# Side-chain replacements in a minibinder against a GTP pyrophosphokinase

The starting design was a 92-residue helical minibinder that lay with its first two helices against a GTP pyrophosphokinase from Planctomycetaceae. All structures and outcomes described here were computed, and none was measured experimentally.

Target sequence: MDTLHSPVVENAIRVAAEAHKSQKRKSSGIPYIAHPMGVCLILVKAGFHEESILAAAALHDVVEDTALTFEDLEGTFSDEVLQYVREMTEEKETLEGAKRSWRDRKRDHIEVMQQASLGARAIELADKLHNLEAMLFDLQTEDRAEFWGHFGAPPEEIVQYYHSMIEAAGQSDERLVPLVKNCLSRLDELQKHMP

Starting binder sequence: MTEEEREELERRIMLFILRTFARLVRDLLREKRLKGGMTLEEGEKEFRKAAPDALMSAKLLDKDPGLYEELVSAAVEFFREFWKESVAEDAQ

Folding the sequences together gives this model.
């Protein structure tokens, strides 16, 4: 099989798989690593082949969801990879250490994406597309009220967040158009399943 | 770069990612094989849940409906090869 080999991307995938090893996709029990793999595959198909973007896509939830820190990743991955991961990572606590609300975290992250690099914006859109498709897949078999009950905000706020983030990340670049179009199409379909 | 060259590059990168994924899922299932007696057929059934999840959104961007089926088939073959290698290695 004539495949392209990238030690940088392979290492990022292996680090992410180890970090997420006890984590599962919410409703299916599938190993969580399937999600960052899906994000990588979307990016490749959308025309983003840069090793740093693909490596960062593999790692994009590692700091947010696991015990790994940016300090743990320094020295292994380039500053460019780490910058993309930083742009993808939400701040979960205030400077004083208090947990931030869902609304505050999402508002602030939308603001980050409005100013983010093209690579981080591409990763954000691919992340949202993969999540939207997974949500639509789960809704084929899961009770609607039970499905929406898994979220930390009402369905209307979830949908508005997705719309605002797609708009913020998707601005001002022709390379992002296929991702934006698919995200909006899948979001429109998701809205049909609101209670 | 021609459109054909770009599509071939994309295919090679996607196959590389899927090969890495197949190896990782094989590794995640190794304890179930060794201690729980999971068969290749059972392991493949688990992998066939994960591979579509990874590929489902990329299908939306694909102009060629046969590419998705090709990629799933290749990923399953990578998984089967890695499973058999792991069995052989553990038998030593």
């Amino acid at each position: 099989m004539d495949t392209l080999h990238s030690p940088v991307v392979e290492n990022a995938i292996r680090v992410a798989a180890e970090a997420h090893k006890s984590q599962k996709r919410k409703s299916s029990g599938i190993p969580y690593i399937a999600h960052p793999m899906g994000v990588c595959l979307i990016l490749v198909k959308a025309g983003f082949h840069e090793e740093s973007i693909l490596a960062a896509a593999a790692l994009h939830d590692v700091v947010e969801d696991t015990a790994l820190t940016f300090e743990d990743l320094e020295g292994t991955f380039s500053d460019e990879v780490l910058q993309y991961v930083r742009e993808m990572t939400e701040e979960k606590e205030t400077l004083e250490g208090a947990k931030r609300s869902w609304r505050d975290r999402k508002r602030d992250h939308i603001e980050v994406m409005q100013q983010a690099s093209l690579g981080a914006r591409a990763i954000e859109l691919a992340d949202k597309l993969h999540n939207l498709e997974a949500m639509l897949f789960d809704l084929q078999t899961e009770d609607r009220a039970e499905f929406w009950g898994h979220f930390g905000a009402p369905p209307e706020e979830i949908v508005q967040y997705y719309h605002s983030m797609i708009e913020a990340a998707g601005q001002s670049d022709e390379r992002l158009v296929p991702l934006v179009k698919n995200c909006l199409s899948r979001l429109d379909e998701l809205q049909k399943h609101m209670p | 770069m021609t459109e054909e060259e770009r599509e071939e590059l994309e295919r090679r990168i996607m196959l590389f990612i899927l090969r890495t994924f197949a190896r990782l899922v094989r590794d995640l299932l190794r304890e179930k094989r060794l201690k729980g007696g999971m068969t290749l057929e059972e392991g493949e059934k688990e992998f066939r849940k994960a591979a579509p999840d990874a590929l489902m959104s990329a299908k939306l961007l694909d102009k060629d409906p046969g590419l998705y089926e090709e990629l799933v088939s290749a990923a399953v073959e990578f998984f089967r090869e890695f499973w058999k290698e792991s069995v052989a290695e553990d038998a030593q």

Helix 1 of the binder ran from the target's N-terminal loop across a largely hydrophobic surface that included target I13, M37, L41 and V44. Helix 2 shared target L41 and reached a more polar region around target R25, H130 and E133, while helix 3 met only target M1. Each candidate was made from the running best, initially this design, and compared with it. Replacements always refer to the binder.

## The helix 1 face and its flanks

The variant combining L15P, F16Y and S57A showed greatly reduced predicted binding. Originally, binder L15 and F16 had rested on the target's N-terminal segment, and binder S57 on target I42, L129 and H130. The candidate could not be placed reliably, so its contacts were unknown. Proline may have disrupted helix 1, although its effect was not isolated.

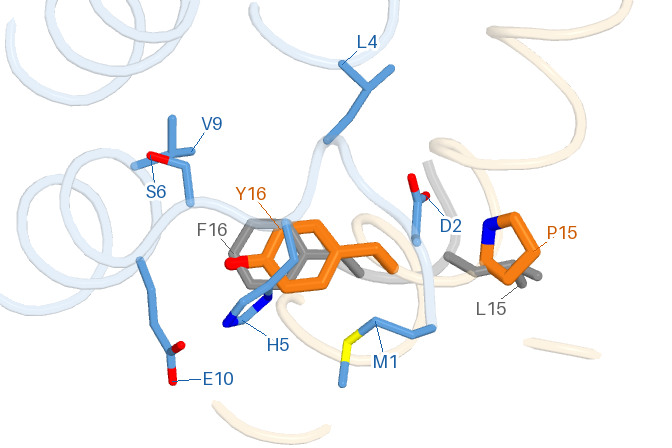
L15P and F16Y near target M1, L4, H5, V9 and E10, with old side chains in gray, new ones in orange and target residues in blue. In every panel, a dashed line is a polar contact in that particular model; the description keeps to bonds found in a majority of the models.

Predicted affinity decreased following F21H. The phenylalanine had covered target I33, A34 and M37, whereas histidine retained only M37. The smaller, more polar ring was probably a poorer match for this hydrophobic patch.

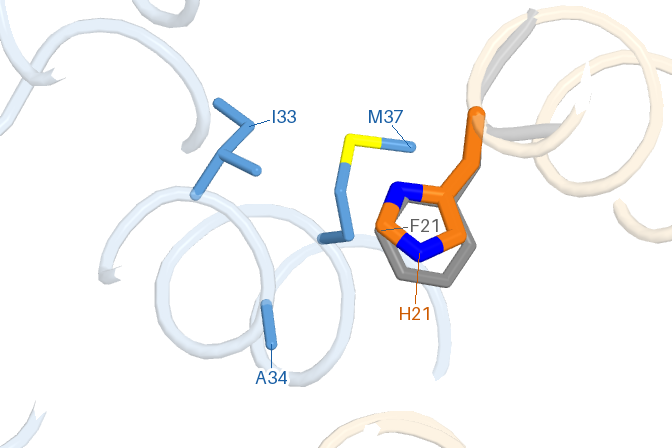
F21H beside target I33, A34 and M37.

With R11I, I13V and L60Q, the modelled binder appeared to bind much less tightly. Binder position 11 had no stable contact in either form. Binder I13 had spanned target L4, V44 and H49, but the shorter valine reached only V44, and binder Q60 kept target E133 while losing R186. The backbone hydrogen bond between binder R12 and target L4 also disappeared. Looser packing around binder position 13 was one plausible cause.

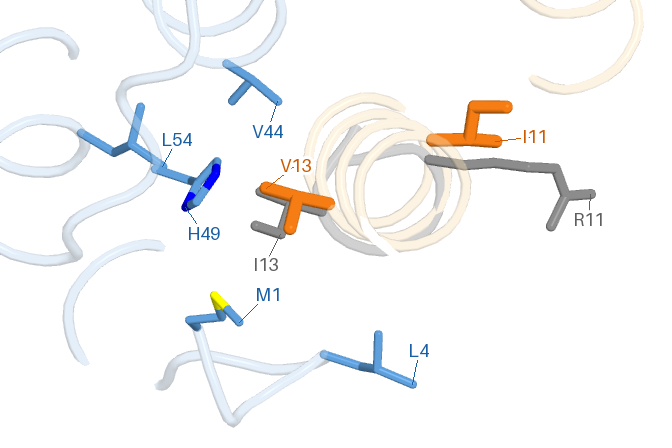
R11I and I13V with target M1, L4, V44 and H49.

D53N was judged neutral for predicted binding and was not retained. Asparagine preserved the backbone hydrogen bond to target H130 but gave up the salt bridge to target R25 and the packing against target I30. Those side-chain contacts apparently contributed little net benefit.

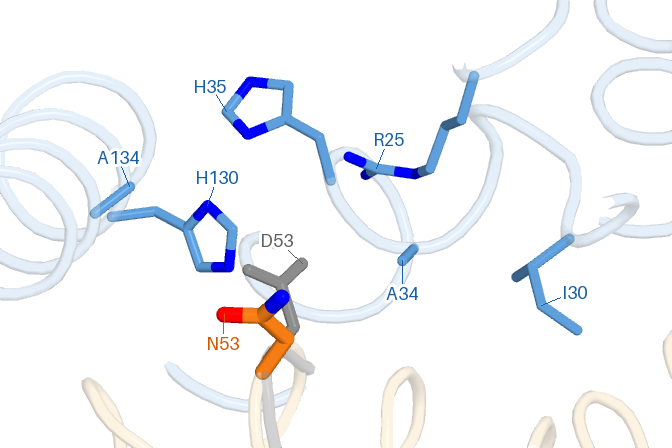
D53N among target R25, I30 and H130.

M14Y was expected to weaken binding severely. Like methionine, tyrosine lay against target L41 and V44, and it also reached target K45. Contacts formed elsewhere, including a salt bridge from binder D27 to target R14, but binder E10 and L18 parted from target V44 and L41, respectively. The rigid ring may have fitted poorly where a flexible chain had been accommodated.

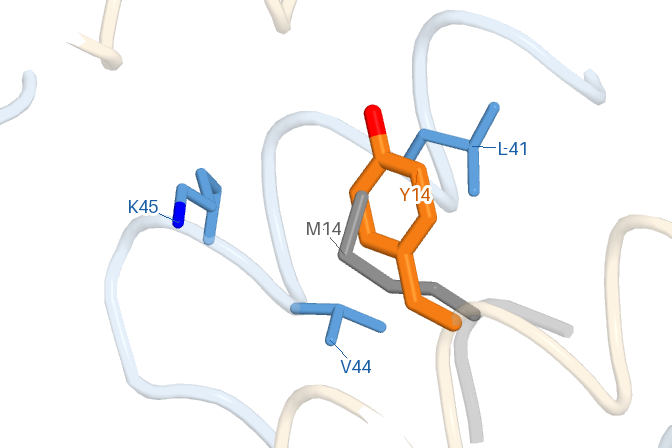
M14Y against target L41, V44 and K45.

According to the model, I17Y, L28Q and K49E together probably lowered affinity by a wide margin. Binder position 17 exchanged target C40 for M37 while keeping L41, binder Q28 settled against target P31, and binder E49 lost the lysine's contact with target I30. The whole binder shifted, and its R12 lost the backbone bond to target L4. Extra bulk at the central position 17 could have caused this movement, but the three effects were inseparable.

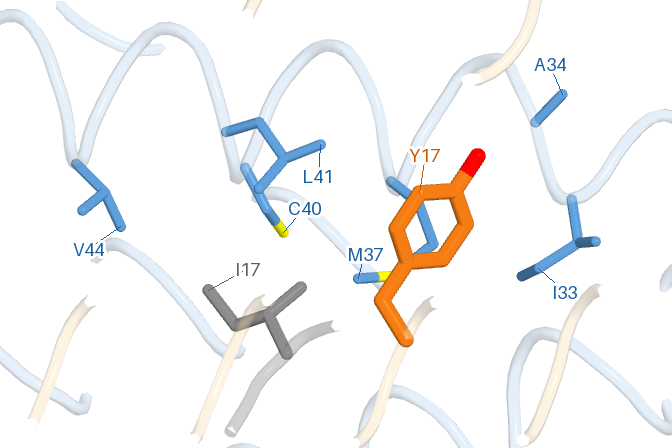
I17Y with target M37, C40, L41 and V44.

## The end of helix 2

The L61F variant showed essentially unchanged predicted binding. Leucine had contacted target I42, K45, A46, P178 and N182, of which phenylalanine kept only K45, while binder M14 gained a contact with that same lysine. The contacts did not readily explain this tolerance.

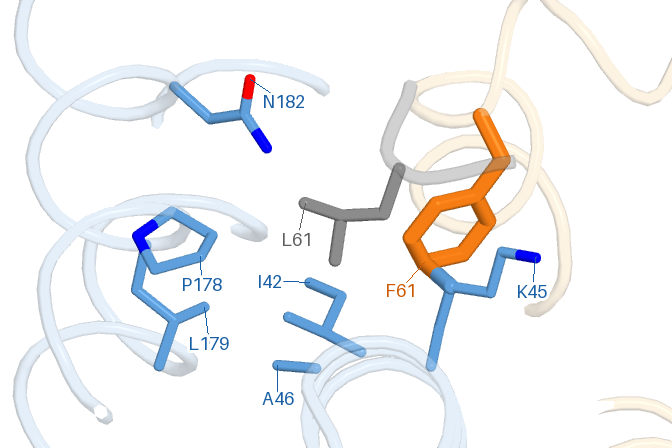
L61F among target I42, K45, A46, P178 and N182.

Computed affinity was roughly maintained following L60A. Leucine had lain against target E133 and R186, whereas alanine only grazed target E133 and N182. A large hydrophobic side chain seemed dispensable in these polar surroundings, and the starting design remained the running best.

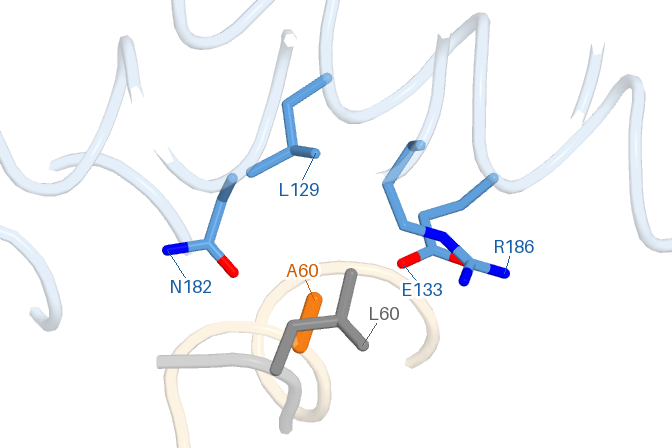
L60A near target L129, E133, N182 and R186.

## The target's N-terminal loop and the interface rim

With L15A, the binder appeared in the model to bind less tightly. Leucine had packed against target M1 and T3, which alanine scarcely reached. Binder E10 also lost its hydrogen bond to target H49, and binder L18 its contact with target L41, suggesting that the leucine at position 15 helped to seat helix 1.

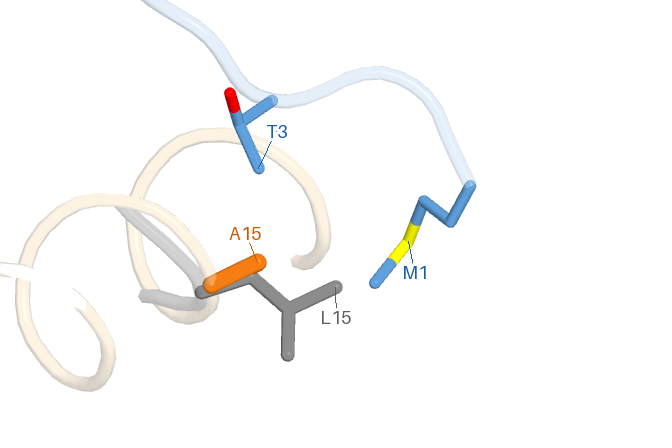
L15A beside target M1 and T3.

The combination of E10L, L15W and L60F counted as a heavy loss for predicted binding. Binder L10 still touched target V44 and H49 but could not reproduce the glutamate's salt bridge to target K45 or hydrogen bond to H49. Binder W15 kept target M1 without T3, and binder position 60 moved from target E133 and R186 to L129. The missing polar bonds may have mattered, although either aromatic replacement could have contributed.

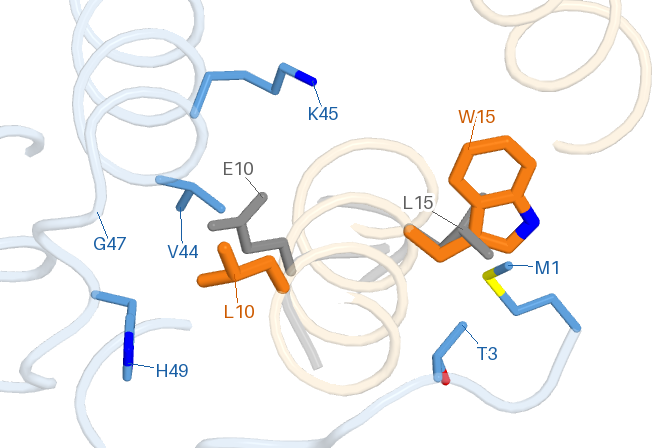
E10L and L15W with target M1, T3, V44, K45 and H49.

Together, L9Y, R12E and R23E were expected to improve binding, and this candidate became the running best. Binder L9 had only brushed target L4 and H49; tyrosine packed against both and formed a hydrogen bond to target T3. Binder R23 had stood close to the like-charged target R14, and glutamate turned that pairing into a salt bridge. Binder E12 still touched target L4 but lost the backbone bond to it and the contact with target T3. Gains at binder positions 9 and 23 plausibly outweighed a cost at position 12.

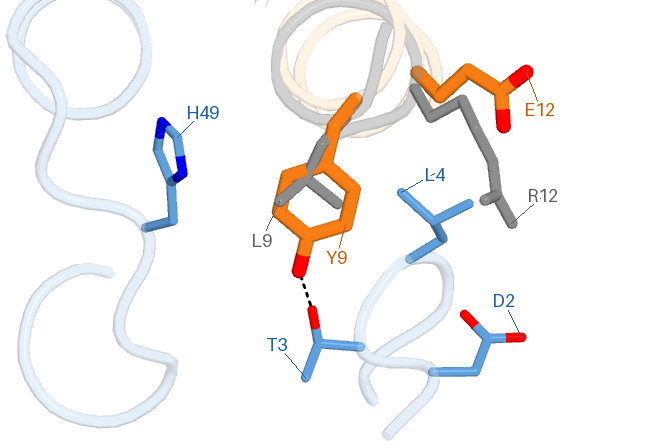
L9Y and R12E near target D2, T3, L4 and H49.

## The middle of helix 2 and contacts along helix 1

Relative to this new running best, predicted affinity increased following S57G, which was carried forward. Serine had contacted target I42, L129, H130 and E133, with a hydrogen bond to the L129 backbone, whereas glycine hardly touched them. Binder M56 gained target F137, although binder Y9 lost its contacts with target T3 and L4. Removing the side chain may have relieved crowding, but the contacts alone did not account for the improvement.

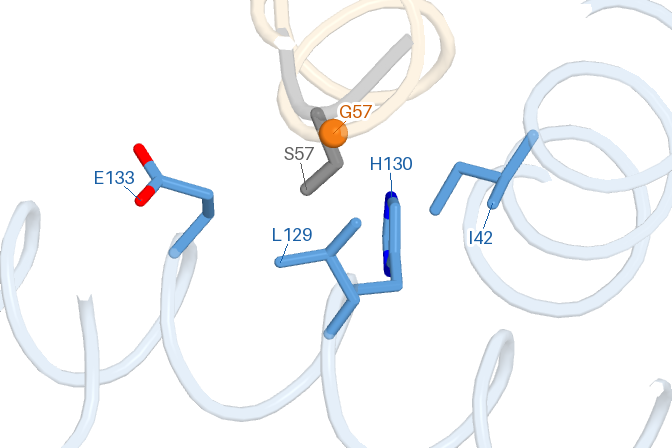
S57G facing target I42, L129, H130 and E133.

With F16Y, F21V and M56R, the binder was modelled as binding far less tightly. Binder Y16 formed a hydrogen bond to target E10 but lost the phenylalanine's contacts with target L4, H5 and V9. Binder V21, like the earlier histidine, kept only target M37, and binder R56 retained target E133 and F137 without A134. Reduced hydrophobic packing along helix 1 seemed the likeliest explanation.

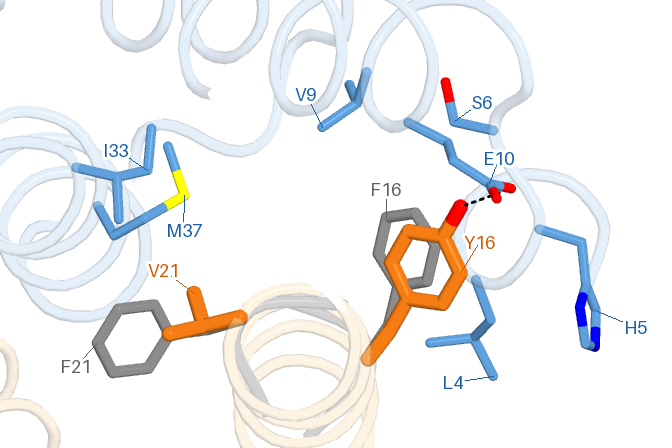
F16Y and F21V with target L4, H5, V9, E10, I33 and M37.

The set of E12R, M56R and D62M counted as a gain in predicted binding and became the running best. Whereas binder E12 had touched only target L4, the restored arginine lay along target D2, T3 and L4. It formed a salt bridge to D2, a hydrogen bond to the T3 backbone and a backbone-to-backbone bond with L4. Binder R56 again kept target E133 and F137. Binder M62 packed against target K45, which the aspartate had only skimmed, and binder E7 gained a salt bridge to that lysine. The arginine network offered a plausible explanation, but no replacement was tested alone, and M56R had also appeared in a much poorer candidate.

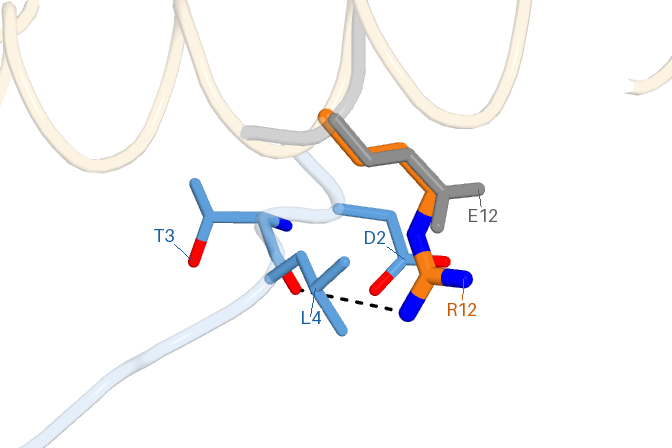
E12R alongside target D2, T3 and L4.

R12W, D53Y and L55R were together expected to weaken binding sharply. Tryptophan kept only the packing against target L4, losing the arginine's polar network. Binder Y53 traded the salt bridge to target R25 for a hydrogen bond and broader packing, while binder R55 withdrew almost entirely from target L41. Both the lost network and the charge introduced beside a hydrophobic surface may have been costly.

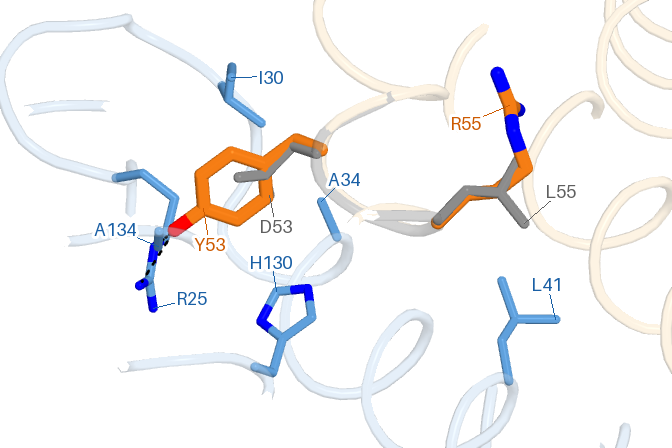
D53Y and L55R with target R25, I30, L41, H130 and A134.

## The interface as a whole

The best design overall carried L9Y, R23E, M56R, S57G and D62M, with binder position 12 back at arginine. Its predicted binding was far better than that of the starting design, and its interface was modelled with confidence.

Final binder sequence: MTEEEREEYERRIMLFILRTFAELVRDLLREKRLKGGMTLEEGEKEFRKAAPDALRGAKLLMKDPGLYEELVSAAVEFFREFWKESVAEDAQ

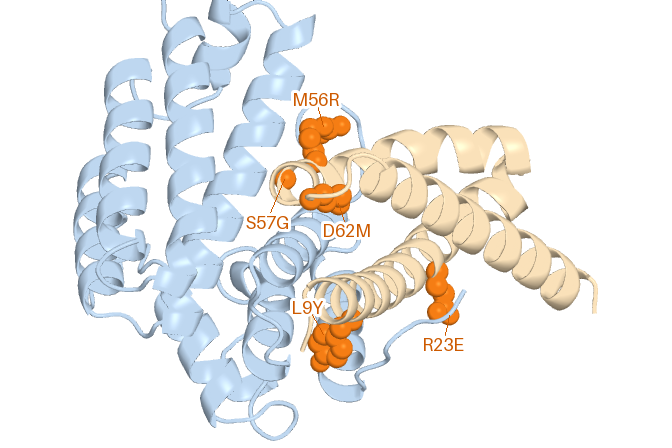
The whole final complex, with the target in pale blue, the binder in pale orange and side chains that differ from the start as orange spheres.

The predictions favored a closely fitted hydrophobic face on binder helix 1: I13, M14 and I17 over target L41 and V44, L15 and F16 against the target's N-terminal segment, and F21 on target I33, A34 and M37. Single replacements supported methionine at binder position 14, leucine at 15 and phenylalanine at 21, while evidence for the others came from combinations.

Around this face, the favored combinations paired complementary charges, with binder E10 opposite target K45, binder R12 opposite target D2 and binder E23 opposite target R14. They also placed binder Y9 against target L4 and H49, and binder M62 against target K45. On binder helix 2, the predictions preferred glycine to serine at position 57 and tolerated D53N, L60A and L61F. They disfavored candidates that put proline in helix 1, tyrosine at binder positions 14, 16 or 17, smaller side chains at 13, 15 or 21, or arginine at 55 beside target L41.